Mutations in a nanobody against an Sm domain-containing protein

Our target was an Sm domain-containing protein from the TACK group: MESNRRPLKSLLKNLNNVVQVKLKNDLEYKGRMVQCDSYMNLIMDHATEHRGGELTANYGYIFVRGNNILYITVPNA

The starting nanobody, numbered sequentially along its chain, was: QVQLQESGGGLVQPGGSLRLSCAASGFTLSNYNMSWVRQAPGEGREWVSTIFKDDDSIFYADSVEGRFTIARDNVKNTLYLLMDSLKSDDTAVYYCARDLLNGTVKVFHYWGQGTQVTVSS

Predicted complex (target, then binder):
């Protein structure tokens, strides 16, 4: 994944959209991304946790640390 | 019993400074990721800053970076937010928050009652 100008360009287009965030430990979070920063730290609201496609928790408001993220799936590229 | 008590808010002029405190009881503050979150009247919550327990990494929202400093005092079991160059947009109730001990994702689970900061223009 490369963009020397704005590695977060697609992410910023999705501010306030629902995104899916896959972590390196195989957990996945789906929810509305309400803040992000240049370190790829995210704040999500209405966030649910999934493992293997199965809902495991409904946390709501969460902070996801960027260095734990494997990839992010966004509706707008 | 986990308790968080914020204090140090008040009325301040633009350009002014405040130091907020969050006294923790019922747990050792340095064992948890700790955050400040604020909420302006009629607005949703806005994350302000987090300090991580494992590596002492500190992150700030873009809106406050360069003006605010998060810190903790492990002897007093207290979290601080030093706020400089305050603006009217910083007017909000400020809450400190502790995560669940998840390690991977910080869930804002325990909240104090908040302290009001008002920056009059």
């Amino acid at each position: 994944m490369e963009s020397n100008r704005r590695p977060l360009k697609s992410l910023l287009k999705n501010l306030n959209n629902v995104v899916q965030v896959k972590l390196k430990n195989d957990l996945e979070y789906k929810g509305r991304m309400v803040q992000c920063d240049s370190y790829m730290n995210l704040i999500m609201d209405h966030a649910t946790e999934h493992r293997g496609g199965e809902l495991t928790a409904n946390y709501g408001y969460i902070f996801v640390r960027g260095n734990n993220i494997l990839y992010i799936t966004v509706p707008n590229a | 019993q986990v308790q968080l008590q914020e204090s140090g808010g008040g009325l301040v002029q633009p350009g002014g400074s405040l130091r907020l405190s969050c006294a923790a009881s019922g747990f050792t503050l340095s064992n948890y990721n700790m955050s400040w979150v604020r909420q302006a009247p009629g607005e949703g919550r806005e994350w302000v800053s987090t300090i991580f327990k494992d590596d002492d990494s500190i992150f700030y929202a873009d809106s406050v970076e360069g003006r605010f400093t998060i810190a903790r005092d492990n002897v007093k079991n207290t979290l601080y937010l030093l706020m400089d160059s305050l603006k009217s947009d910083d007017t909000a109730v400020y809450y400190c928050a502790r995560d669940l001990l998840n390690g991977t994702v910080k869930v804002f689970h325990y909240w104090g009652q908040g302290t009001q900061v008002t920056v009059s223009s």

Every structure and change in binding described here was a computed prediction; none was measured.

The first variant, p.Phe52Glu in CDR2, reduced predicted binding. The binder's Phe52 had rested against target Phe63 and Arg65, and with glutamate the complex could not be modelled reliably. A negative charge near arginine might seem attractive, but it probably could not replace the ring's packing.

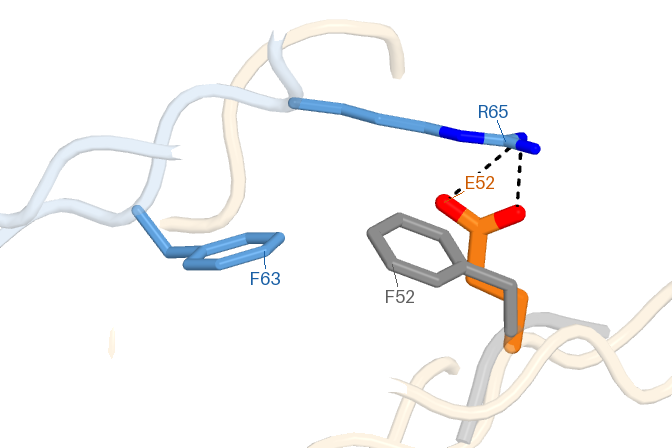
Binder mutation p.Phe52Glu, old side chain gray and new orange, with target Phe63 and Arg65 in blue. The close-ups each come from a single predicted structure, whose polar contacts are dashed; the text goes by what most predictions agree on, which may be fewer bonds.

With p.Thr50Ser, also in CDR2, predicted binding was essentially unchanged. Both side chains only grazed target Phe63, so threonine's extra methyl group apparently mattered little. Thr50 stayed.

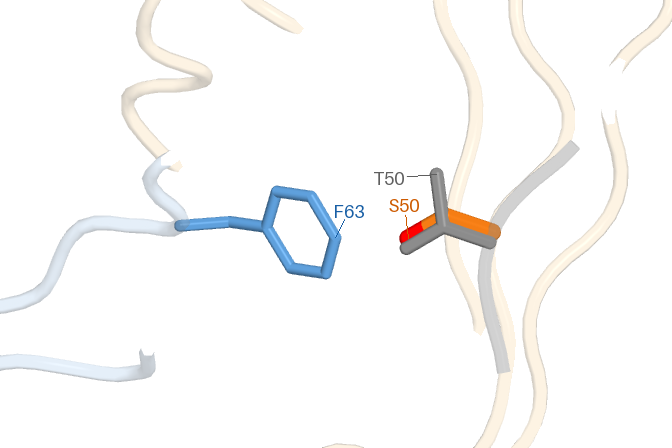
Mutation p.Thr50Ser with target Phe63.

In CDR3, p.Asn102Ile decreased predicted affinity. The asparagine had made no lasting contact with the target, and the variant's placement was uncertain, so the contacts did not explain the loss.

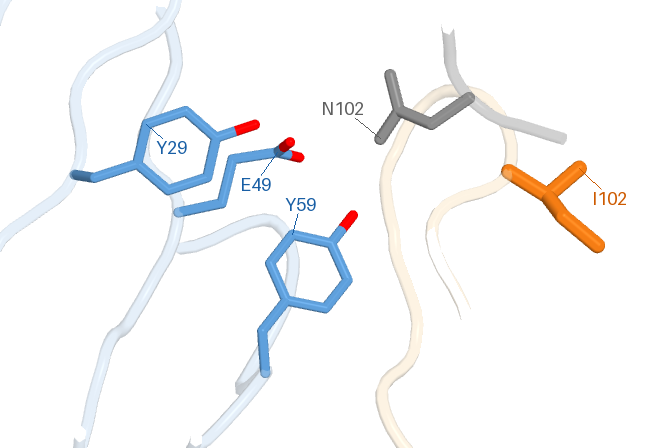
Mutation p.Asn102Ile with target Tyr29, Glu49 and Tyr59.

Back in CDR2, p.Ser57Tyr reduced predicted binding. The small serine had hydrogen-bonded to target Arg65, whereas tyrosine gave no dependable model. Tyrosine also has a hydroxyl, but on a long ring that may not have fitted here.

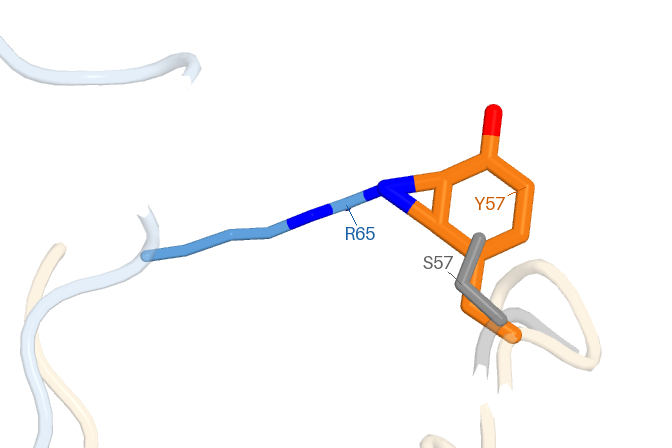
Mutation p.Ser57Tyr with target Arg65.

Next came p.Phe52Ile, and predicted affinity decreased. No convincing arrangement replaced the ring's contacts with target Phe63 and Arg65. This suggested that being hydrophobic was not enough, and that a flat aromatic face suited those neighbours better than a branched chain.

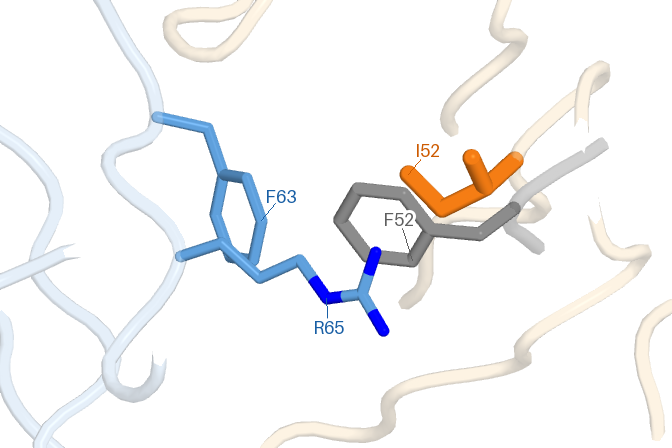
Mutation p.Phe52Ile with target Phe63 and Arg65.

At the same position, p.Phe52Lys reduced predicted binding and left the docking uncertain. Like glutamate and isoleucine, lysine lacked the ring that had met target Phe63 and Arg65, the likeliest shared cause. Its positive charge may also have repelled the arginine.

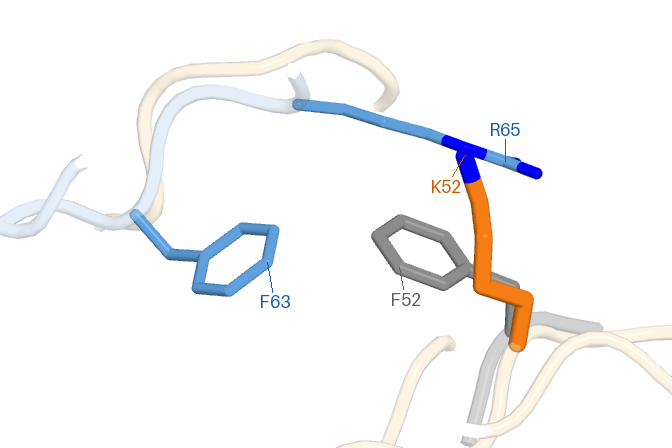
Mutation p.Phe52Lys laid onto the earlier design's pose, with target Phe63 and Arg65.

The CDR3 mutation p.Gly103Gln left predicted affinity about where it was. Glycine had had no steady partner, while glutamine hydrogen-bonded to target Tyr59 and lay against it. However, binder Thr104 lost its backbone hydrogen bond to target Asn68, perhaps cancelling the gain. The glycine was retained.

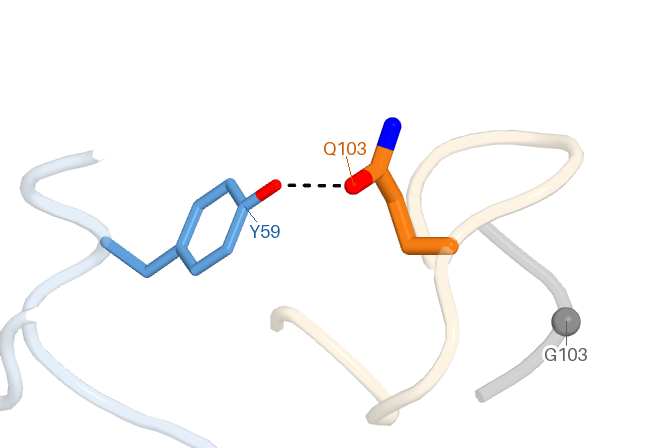
Mutation p.Gly103Gln with target Tyr59, the old binder laid onto the new pose.

Further along CDR3, p.Phe108Met made little difference to predicted binding. Phenylalanine had touched target Ile43, Tyr61, Ile62 and Phe63. Methionine kept Tyr61 and Phe63 and added a hydrogen bond between its backbone and that of Tyr61. Binder Val37 also reached target Tyr61, and binder Val107 reached target Ile62. A flexible nonpolar chain seemed acceptable in this patch, but it was not carried forward.

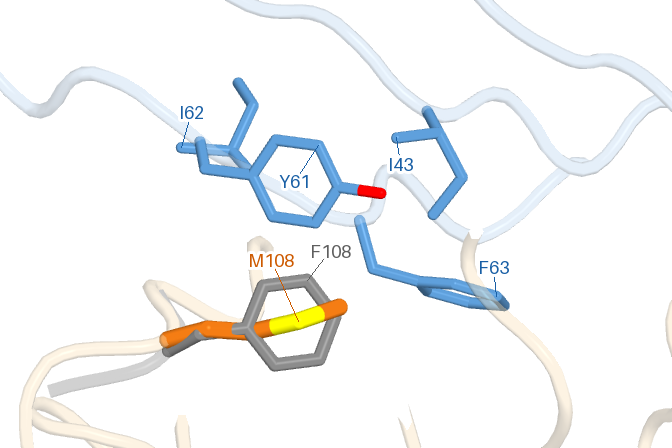
Mutation p.Phe108Met with target Ile43, Tyr61, Ile62 and Phe63.

For p.Asp55Pro, in CDR2, predicted affinity fell. The aspartate had formed a salt bridge with target Arg65, and the variant could not be positioned with confidence. Proline removes the charge and restricts the backbone, and either could have been responsible.

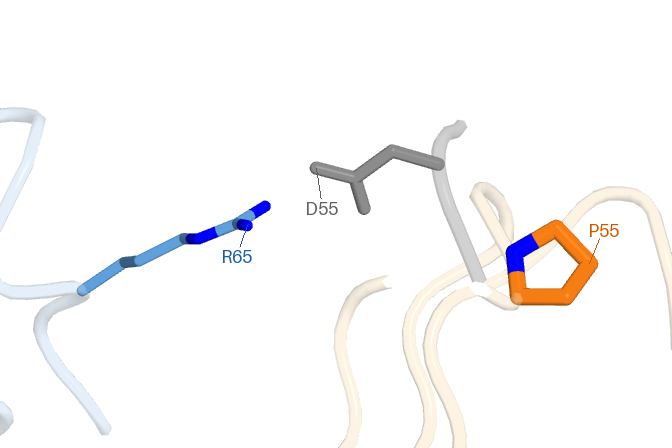
Mutation p.Asp55Pro laid onto the earlier design's pose, with target Arg65.

Nearby, p.Ser57Trp reduced predicted binding. Where serine had hydrogen-bonded to target Arg65, tryptophan yielded no trustworthy complex. Taken with the tyrosine result, this hinted at a site suited to a small polar group, with little room for a ring.

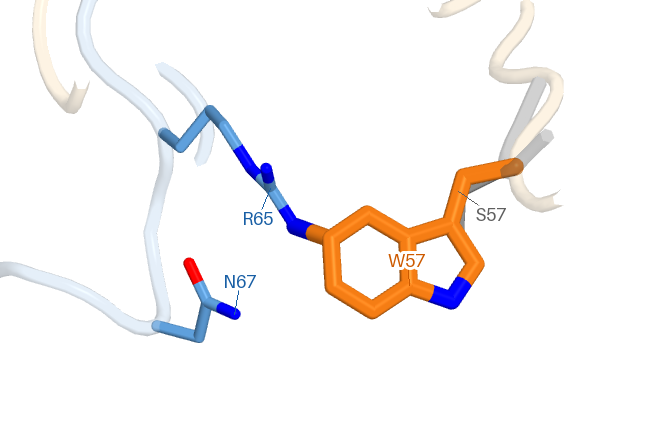
Mutation p.Ser57Trp with target Arg65 and Asn67.

The variant p.Phe108Tyr showed decreased predicted affinity, and its binding geometry was unresolved. It added only a hydroxyl to the ring that had sat among target Ile43, Tyr61, Ile62 and Phe63. Since methionine had been tolerated, the trouble was plausibly a polar group held rigidly against a largely nonpolar surface. The working design was still the starting sequence.

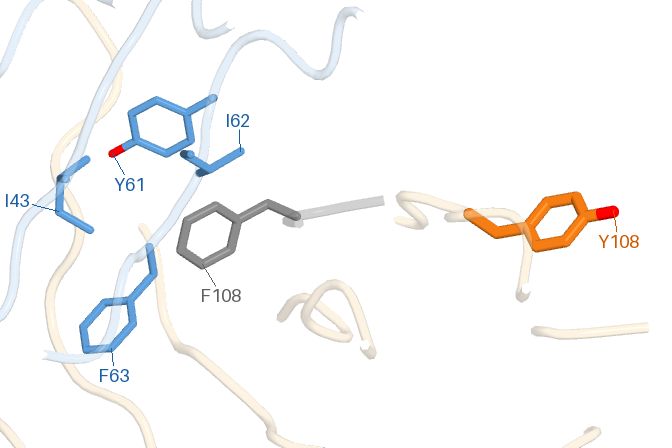
Mutation p.Phe108Tyr laid onto the earlier design's pose, with target Ile43, Tyr61, Ile62 and Phe63.

With p.Leu101Asn, in CDR3, predicted binding improved. Leucine had made no consistent target contact, and asparagine merely brushed target Tyr59, but binder Val107 now settled against target Ile62. The benefit may therefore have been indirect, through the way the loop sat. This variant became the working design.

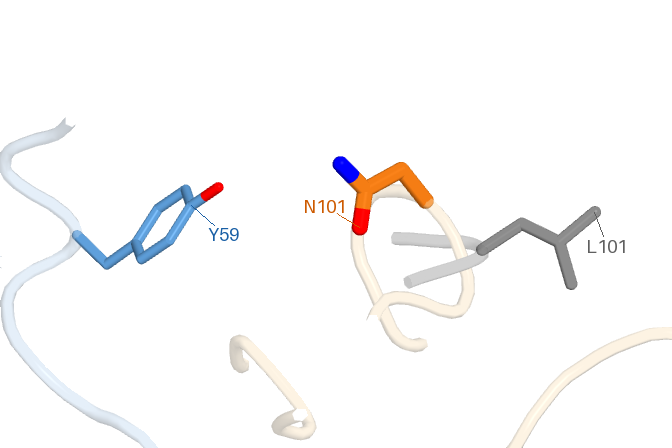
Mutation p.Leu101Asn with target Tyr59.

On that background, p.Lys53Gly in CDR2 increased predicted affinity greatly. Neither lysine nor glycine steadily touched the target, so we have to look at other residues. Binder Asp54 gained a salt bridge with target Arg65, binder Phe59 lost contact with that arginine, and binder Thr104 came against target Leu27. Glycine's flexibility may have let the loop adjust, and removing a positive charge may have made it more welcoming to arginine. Gly53 joined Asn101 in the working design.

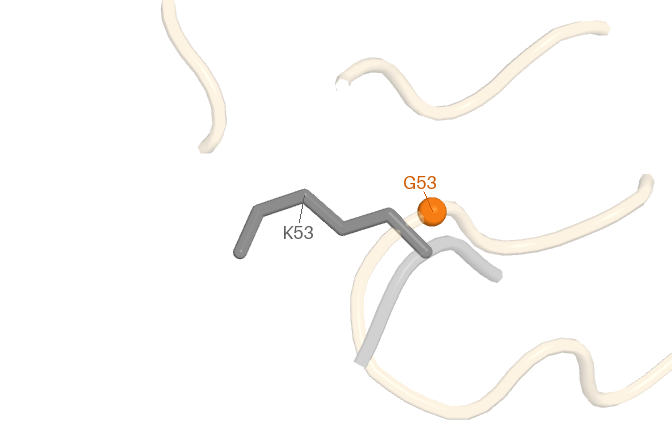
Mutation p.Lys53Gly, with no target residue near enough to draw.

Next door, p.Asp54Ser sharply reduced predicted binding. The aspartate's salt bridge with target Arg65 gave way to a glancing touch from serine, and binder Phe59 returned to the arginine. A shorter, neutral side chain was probably a poor substitute beside that positive charge. Asp54 stayed.

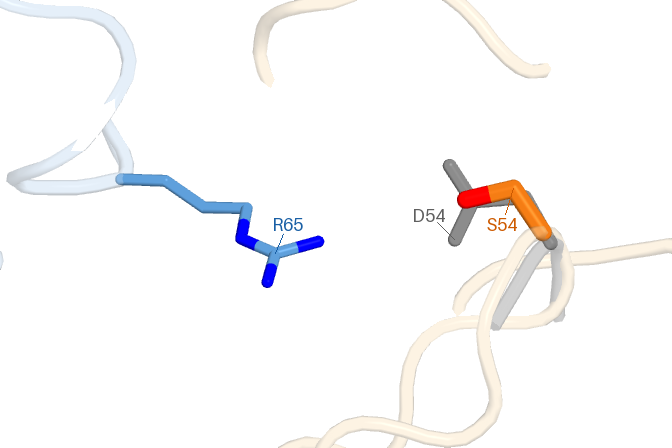
Mutation p.Asp54Ser with target Arg65.

When p.Asp55Pro was tried on the updated working design, predicted affinity decreased steeply. Aspartate had paired with target Arg65, proline held no stable contact, and binder Asp54 lost its own bridge to the arginine too. The effect thus spread beyond one side chain, possibly because proline reshaped the loop. Asp55 was kept.

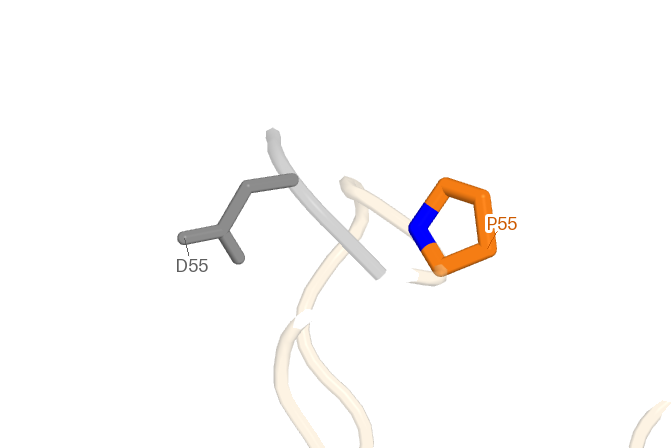
Mutation p.Asp55Pro, the old binder laid onto the new pose, with no target residue near enough to draw.

In CDR3, p.Lys106Val improved predicted binding and was carried forward. Both residues lay against target Phe63 and made a backbone-to-backbone hydrogen bond with it. Meanwhile, binder Asp54 lost its bridge to target Arg65, and binder Val107 left target Ile62, so the contacts did not account for the gain. Valine favors an extended backbone and may have steadied the pairing with the target's strand. The result also cautioned against blaming the serine result at binder position 54 on the salt bridge alone.

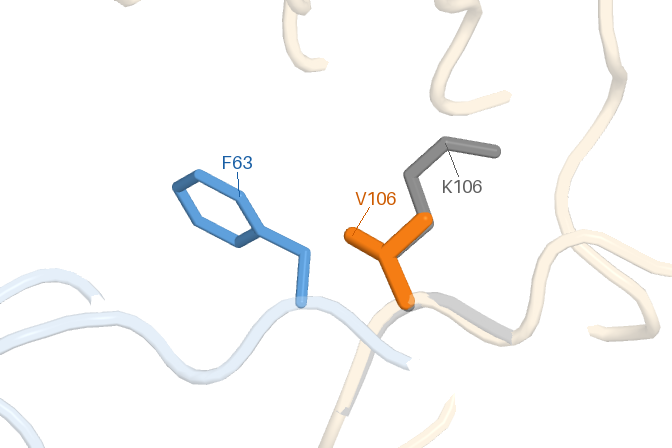
Mutation p.Lys106Val with target Phe63.

The best design overall carried p.Lys53Gly, p.Leu101Asn and p.Lys106Val, and its predicted binding was far better than that of the start, with a confidently modelled interface. Its sequence was: QVQLQESGGGLVQPGGSLRLSCAASGFTLSNYNMSWVRQAPGEGREWVSTIFGDDDSIFYADSVEGRFTIARDNVKNTLYLLMDSLKSDDTAVYYCARDLNNGTVVVFHYWGQGTQVTVSS

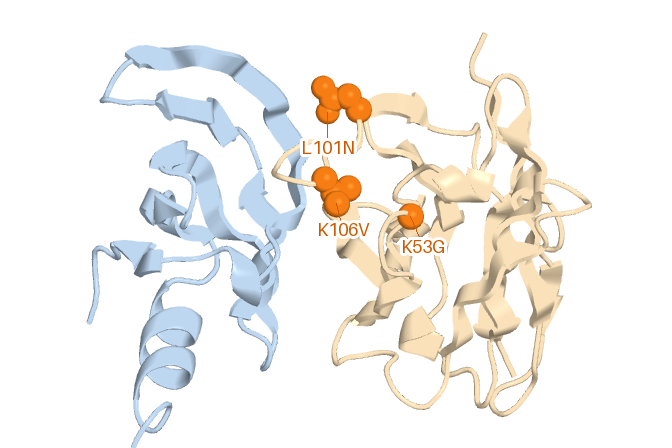
The whole final complex, target pale blue and binder pale orange, with side chains that differ from the start as orange spheres.

So what did this target want? The predictions favored a CDR3 that paired with a target strand, backbone to backbone, through binder Val106 with target Phe63 and binder Phe108 with target Tyr61. Nonpolar side chains from binder Val105 to Phe108 covered that region, with phenylalanine or methionine acceptable at 108, while binder Thr104 hydrogen-bonded to target Asn25. The framework, which was never varied, took part too: Val37, Arg45 and Trp111 met target Tyr61, Arg45 bridged to target Asp45, and Trp47 covered target Ile43 and Phe63.

Around target Arg65, the predictions favored a CDR2 with phenylalanine at 52, aspartates at 54 and 55, and a small hydrogen-bonding residue at 57. They also preferred glycine to lysine at binder position 53 and asparagine to leucine at 101, although neither made much direct contact. They argued against losing the binder's ring at 52, and against serine at 54, proline at 55, bulky aromatics at 57, isoleucine at 102 and tyrosine at 108.